# Tuning a minibinder against shikimate kinase

The target is shikimate kinase from Chlorobiales, an enzyme of the pathway that leads to aromatic amino acids.

Target sequence: MKHHSLIFLTGFSGSGKSTIGPLLANSLGFEFIDLDREIELTAGKSINRIFAEDGEAAFRSLELRTLEKIGQQERMVVSLGGGVLENDRCFELIRSHGTLIYLKSSPEILTLRLQHKTDRPLLKGPDGRKLTREEIQQRIAELLKKREPRYLKADLVLFTDSKKIGASVEELTRKIERHIRRASKNNTNEK

The starting binder is a helical protein of 63 residues: MSELYRRARRRLWRRLGRAIDRNDKEGFYEILEEARELVEKFGNNEEFKKLRRQLVELVERQL

The two are predicted to dock like this:
């Protein structure tokens, strides 16, 4: 059953999830959870170490189990990892249990936010050389083309290129509160 | 008290949102001080501790 007060945030790296998430949760009076942090707490080690020591299949199994527990919650904002919706079972769980919000940024803006992050495999060529800004933007555009069809199935899409974060959170808070009121079986005709 | 706490919490987080939009670093320090006062005024329970921790983490990310 879909919980109207269970909110999932998705979007590409650099879209503002880690800033908008806590602001939104606290503006609603909800809890905030970062899914990747919850996975790390459960495993007792970083995601990088989970991959290196236990493998991708172990990470994906833990990711799904963690989402299954979160799917039983309410009054919560959950920030999702960038690739989580590519897993069919995770996608189905998220769509059936909560409200999905896509924080959309253009490849141009994502490139500006990400181009100086030297520790990202996305920003390196096959030979380890630094990619040009144009090459980074093309890679981001290609990844978005692959991922965005599922992002666009979100219940709400917020375009974040030119919007201020605080103003965006205020808008989302009003929309979510209205959505929750309309979905409530205890909604009354208050005049 | 619960109503007073909710009003103070929303005001504090709205101020943080505006400080982020304006890149107001002095505002970040003022918000952290107000968060400390809020915890002192409404008691020292686990909900207030979680709130303060989330706020501090977010403010430090902006600095």
């Amino acid at each position: 059953m879909k919980h109207h007060s269970l909110i999932f945030l998705t979007g590409f790296s650099g879209s503002g999830k880690s800033t908008i998430g806590p602001l939104l949760a606290n503006s609603l009076g909800f809890e905030f959870i970062d899914l990747d942090r919850e996975i790390e707490l459960t495993a007792g080690k970083s995601i990088n170490r989970i991959f290196a020591e236990d493998g991708e299949a172990a990470f994906r199994s833990l990711e799904l189990r963690t989402l299954e527990k979160i799917g039983q919650q309410e009054r919560m904002v959950v920030s999702l990892g960038g690739g989580v919706l590519e897993n069919d079972r995770c996608f189905e769980l998220i769509r059936s249990h909560g409200t999905l919000i896509y924080l959309k940024s253009s490849p141009e803006i994502l490139t500006l936010r990400l181009q100086h992050k030297t520790d990202r495999p996305l920003l390196k060529g096959p030979d380890g050389r630094k990619l040009t800004r144009e090459e980074i933007q093309q890679r981001i555009a290609e990844l978005l083309k692959k991922r965005e069809p599922r992002y666009l199935k979100a219940d709400l899409v917020l375009f974040t290129d030119s919007k201020k974060i605080g103003a965006s959170v205020e808008e989302l808070t009003r929309k979510i509160e209205r959505h929750i009121r309309r979905a409530s079986k205890n909604n009354t005709n208050e005049k | 008290m619960s109503e007073l706490y909710r009003r103070a919490r929303r005001r504090l987080w709205r101020r943080l949102g505006r400080a982020i939009d304006r890149n107001d670093k002095e505002g970040f320090y003022e918000i952290l001080e107000e968060a400390r006062e809020l915890v002192e005024k409404f008691g020292n329970n686990e909900e207030f501790k979680k709130l303060r921790r989330q706020l501090v983490e977010l403010v430090e990310r902006q600095l």

The site spans two neighbouring target helices, one carrying L23 to L28 and the other I165 to E177, plus loop residues G29, F30, K163 and K164. All structures and effects here come from computer prediction, and real binding may differ.

Each candidate is compared with the parent, the best design so far. Changes always refer to binder residues.

## 1. D21T

After D21T, how does predicted binding compare with the parent's? It is far worse. In the binder's first helix, D21 rests against target K164 and hydrogen bonds to the backbone of I165, G166 and A167. With threonine, the model finds no reliable placement. Aspartate probably caps the start of that target helix, where exposed amide groups welcome negative charge.

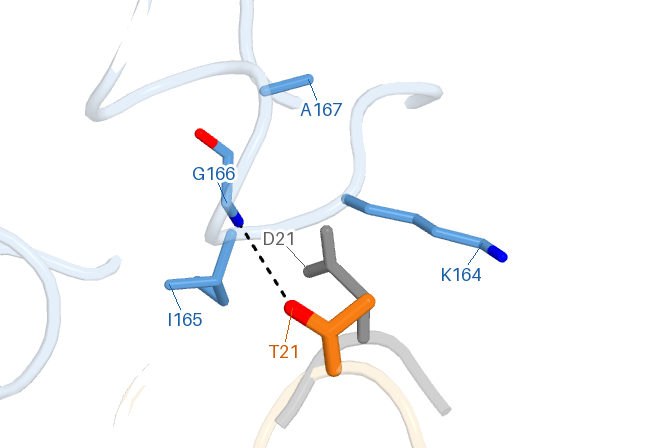
D21T beside target K164, I165, G166 and A167, with the old side chain gray, the new one orange and target residues blue. Dashes in these pictures mark polar contacts in a single prediction; the text counts only contacts that most of the models share.

## 2. I20V

Does I20V bring stronger predicted binding? No, binding weakens. I20, in the first helix, grazes target T19 and L23, whereas the shorter valine settles against I165. Binder W13 also gains a hydrogen bond to target N26, so the contacts do not readily explain the decline.

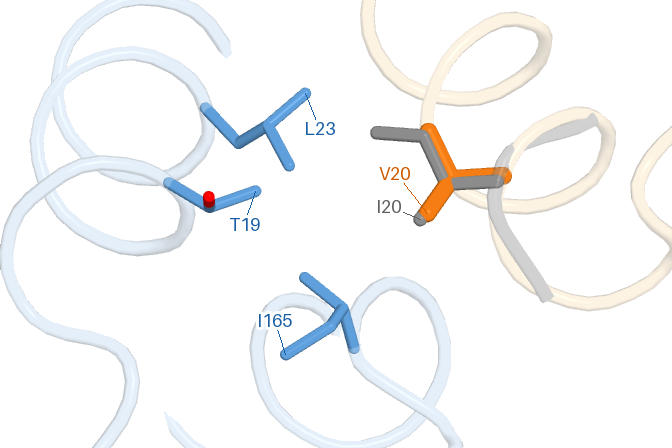
I20V with target T19, L23 and I165.

## 3. R9A

Does R9A reduce the expected affinity? No, it stays about the same. This first-helix arginine only brushes target N26, G29 and F30, and alanine makes no lasting contact. There is apparently little to lose here, and the parent stays.

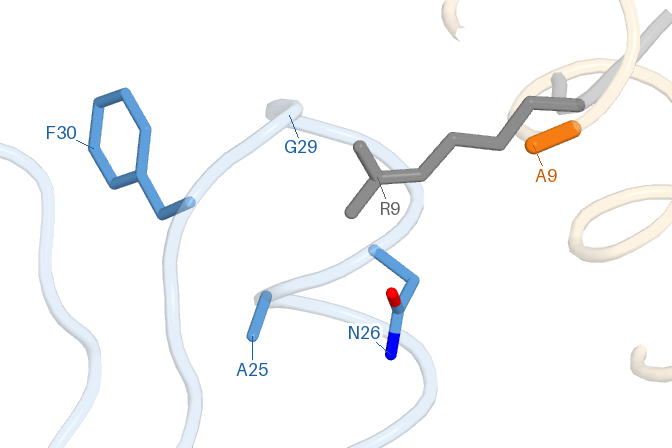
R9A with target A25, N26, G29 and F30.

## 4. D21N

How does modelled binding fare with D21N? It is much worse, and the binder's position becomes uncertain. Asparagine nearly matches aspartate in shape but is neutral, which suggests that the hold on the target's I165 to A167 backbone depends on charge.

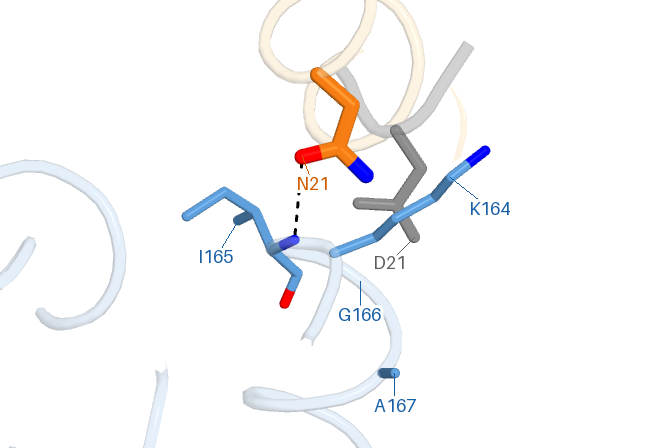
D21N with target K164 through A167.

## 5. W13F, D21L and E30K

Do W13F, D21L and E30K strengthen predicted binding? No, it weakens greatly, and no dependable complex emerges. In the parent, first-helix W13 lies against target L23 and N26, while second-helix E30 has no stable target partner. Leucine cannot supply D21's hydrogen bonds, a likely cause, though these changes are not separated.

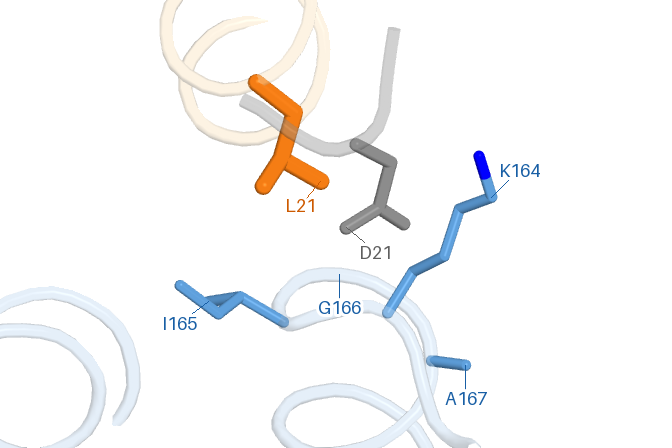
D21L with target K164 through A167.

## 6. G17I

Does G17I lower the computed affinity? Yes, it does. G17, in the first helix, skims target L23 and G166, and isoleucine presses against G166 and V169. In the third helix, however, binder Q54 loses its hydrogen bond to target N26, and L58 leaves target T19. The added bulk may shift how the binder sits.

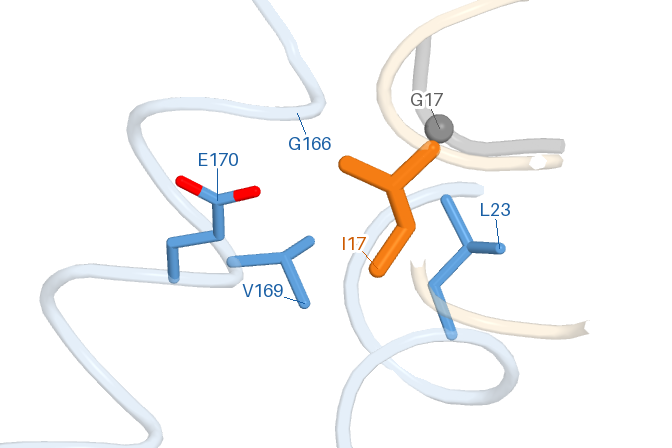
G17I with target L23, G166, V169 and E170.

## 7. D21A

Where does D21A leave predicted binding? Far below the parent's, with no trustworthy docking. Alanine fits helices well, but its methyl group cannot hydrogen bond to the target's I165 to A167 backbone, again pointing to the carboxylate.

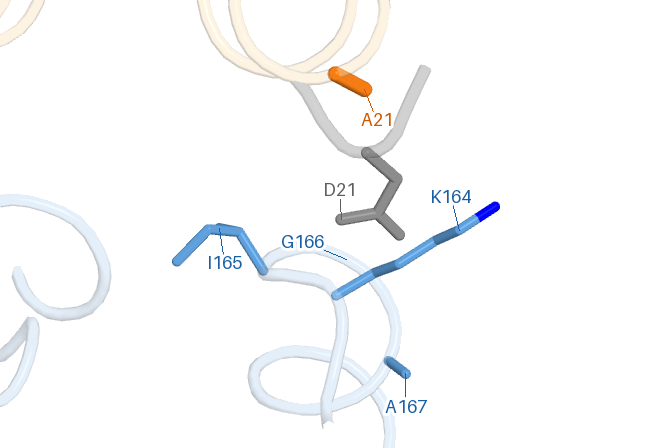
D21A with target K164 through A167.

## 8. R10S, W13Y and D21W

Are R10S, W13Y and D21W expected to tighten binding? No, it weakens sharply, and the model cannot settle on a placement. The changes remove first-helix R10, which hydrogen bonds to target S27's backbone and forms a salt bridge with E177. They also shrink the ring beside target L23 and replace the capping aspartate. Losing D21 could suffice, so the other changes cannot be judged.

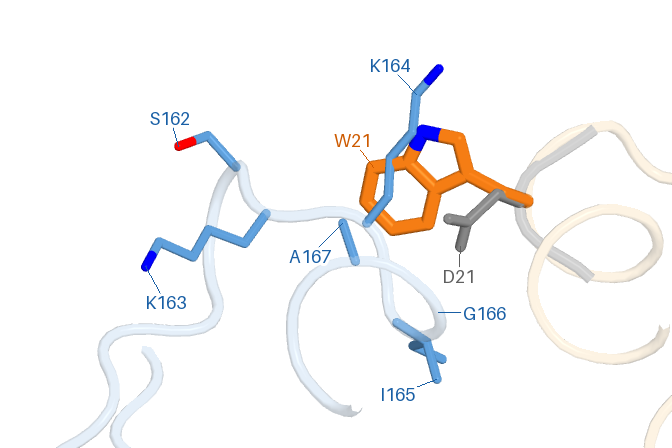
D21W, laid onto the parent's pose, with target S162 through A167.

## 9. R6Q

Does R6Q reduce predicted affinity? No, it raises it. R6, early in the first helix, has no steady partner, and glutamine merely grazes target G29. The gains are nearby: binder R9 and R14 hydrogen bond to the backbones of target F30 and S27 respectively, and R10 meets G29. Removing a charge may help this arginine-rich helix settle. This candidate becomes the parent.

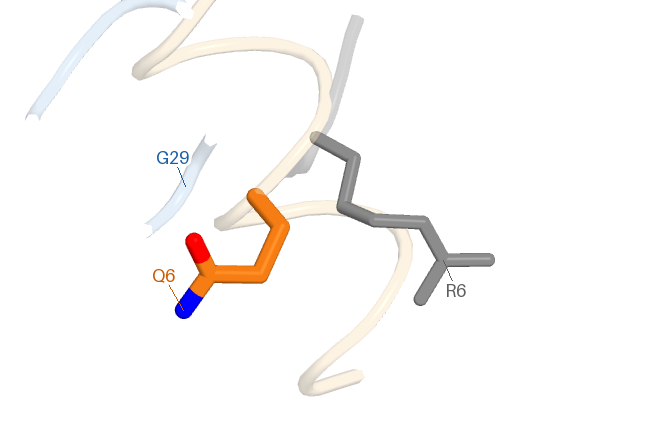
R6Q with target G29.

## 10. I20A, E37R and L58F

With I20A, E37R and L58F, how does computed binding compare? It is far worse, with no credible arrangement. In the parent, I20 lightly touches target T19, L23 and I165, L58 leans on T19 and L23, and second-helix E37 has no lasting target contact. Shortening I20 has hurt before, but any of these changes could contribute.

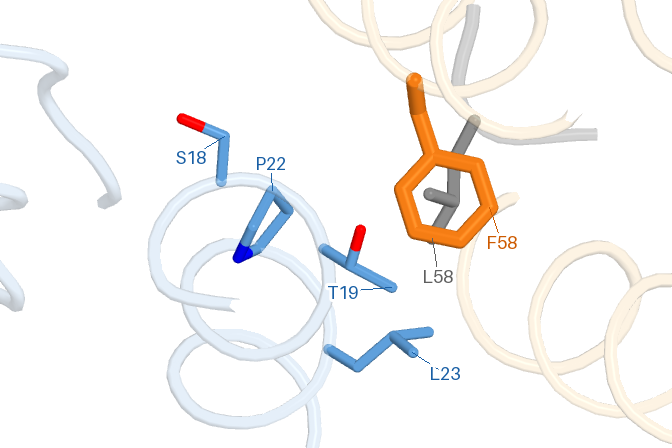
L58F with target S18, T19, P22 and L23.

## 11. E47F

Does E47F improve modelled binding? No, binding weakens. Neither side chain at this third-helix position engages the target. Yet binder R10 leaves target G29, and binder R14 and Q54 lose hydrogen bonds to target S27 and N26. The effect seems indirect, and its cause is unclear.

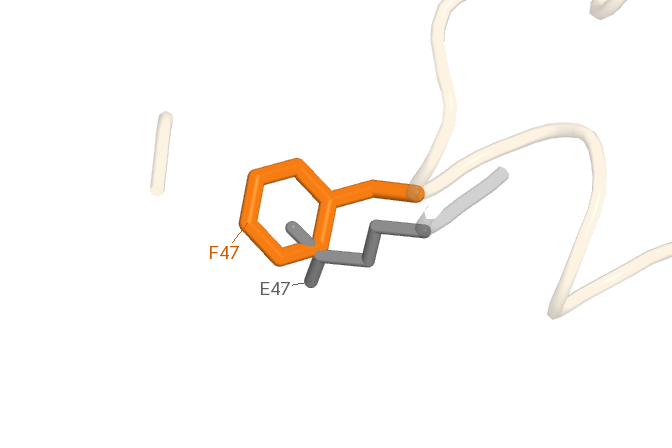
E47F, with the old binder laid onto the new pose and no target residue near enough to draw.

## 12. R10I

Does R10I cost predicted affinity? No, affinity rises. Isoleucine lies against target S27, L28 and G29, as arginine does in the parent, and binder R14 now nestles against S27 too. A compact hydrophobic side chain may cover this uncharged patch better. R10I joins R6Q in the new parent.

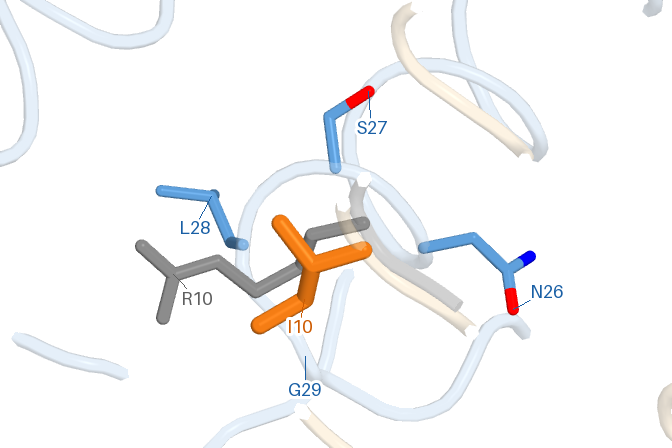
R10I with target N26, S27, L28 and G29.

## 13. G17L

How does G17L compare in expected binding? It is much worse. Leucine reaches target L23, G166 and V169, where glycine makes little contact. But binder R9 loses a hydrogen bond to target N26, and binder W13 and R14 lose their fit against target P22 and S27. In this parent, filling the gap seems to unseat the helix.

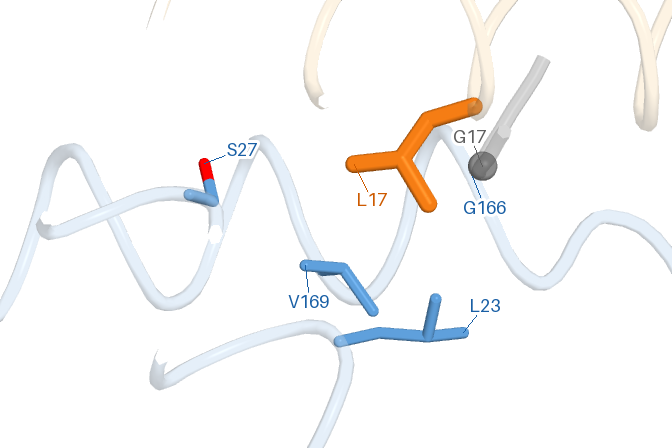
G17L with target L23, S27, G166 and V169.

## 14. L16W

Does L16W yield stronger predicted binding? No, it is weaker. Both side chains at this first-helix position touch target L23. With tryptophan, binder I10, W13 and I20 lose contact with target S27, P22 and L23 respectively, suggesting that the ring crowds the interface.

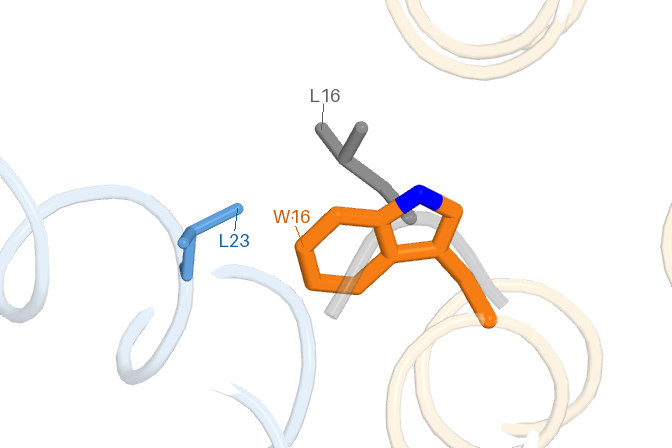
L16W with target L23.

## 15. R14H, K50E and Q62N

Do R14H, K50E and Q62N reduce modelled affinity? Yes, they do. Histidine still touches target S27 but lacks R14's hydrogen bond to its backbone and salt bridge to E177. In the third helix, K50E gives up a salt bridge to target E31 and only grazes R37, while position 62 still skims target T19. Binder R53 also approaches the like-charged target R37, and binder I20 leaves target L23. The lost charge pairs plausibly matter, though no change is isolated.

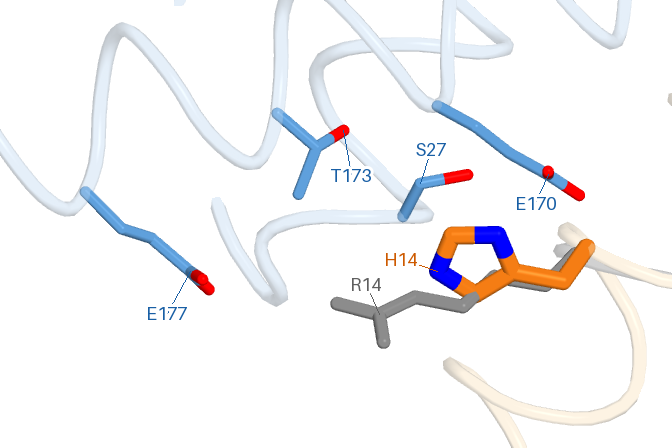
R14H with target S27, E170, T173 and E177.

## 16. G17L, R52H and L58F

Following G17L, R52H and L58F, how does predicted binding compare? It is better. Unlike glycine, L17 fits closely against target L23, G166, V169 and E170. F58 keeps leucine's contact with target L23 but not T19, and third-helix position 52 remains without a steady partner. Binder R14 gains a hydrogen bond to target S27, while binder W13 leaves target P22, and binder L16 and I20 leave target L23.

Since G17L alone does badly in the same parent, one or both companions apparently help accommodate it. All three changes enter the new parent.

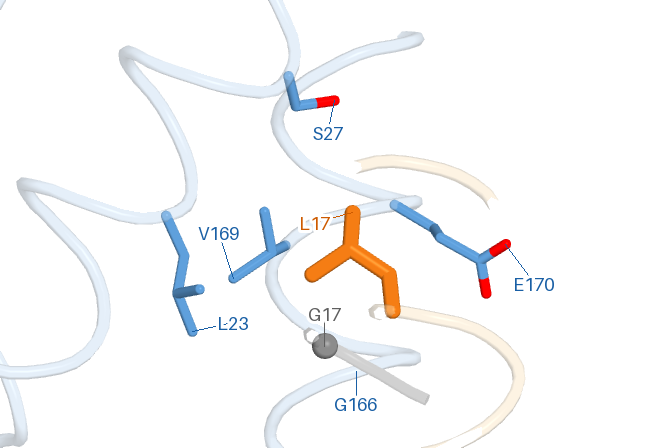
G17L with target L23, S27, G166, V169 and E170.

## 17. R9G, I10L and L17V

Do R9G, I10L and L17V strengthen computed binding? No, it falls steeply. Glycine forfeits R9's hydrogen bonds to target N26 and the G29 and F30 backbone. L10 touches target S27 and L28 instead of L28 and G29, and V17 no longer reaches L23. Binder R14 also loses a hydrogen bond to target S27. R9 is more engaged than when alanine replaced it, so its loss may now matter, but the changes share the blame.

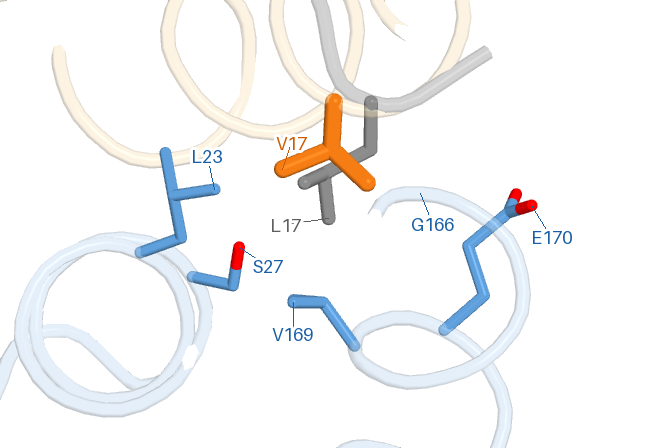
L17V with target L23, S27, G166, V169 and E170.

## What this target wants

Candidate 16 is the best design, carrying R6Q, R10I, G17L, R52H and L58F. It has a confidently modelled interface and is predicted to bind far better than the start.

Final sequence: MSELYQRARIRLWRRLLRAIDRNDKEGFYEILEEARELVEKFGNNEEFKKLHRQLVEFVERQL

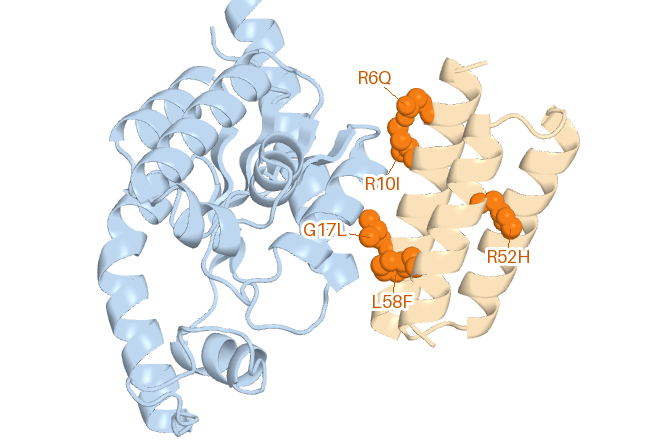
The final complex, with the target pale blue, the binder pale orange and side chains that differ from the start as orange spheres.

Above all, the predictions favor aspartate at binder position 21, facing the target's I165 to A167 backbone. They also favor a hydrophobic group of binder W13, L17 and F58 around target L23, with L17 helping only alongside R52H and L58F. Beside target L28 and G29, isoleucine at binder position 10 and neutral glutamine at 6 do better than arginine. Arginines remain at binder position 9, bonding to target N26, G29 and F30, and at 14, reaching S27 and E177.

The predictions argue against replacing binder D21, shortening I20, putting tryptophan at 16 or phenylalanine at 47, and enlarging position 17 on its own.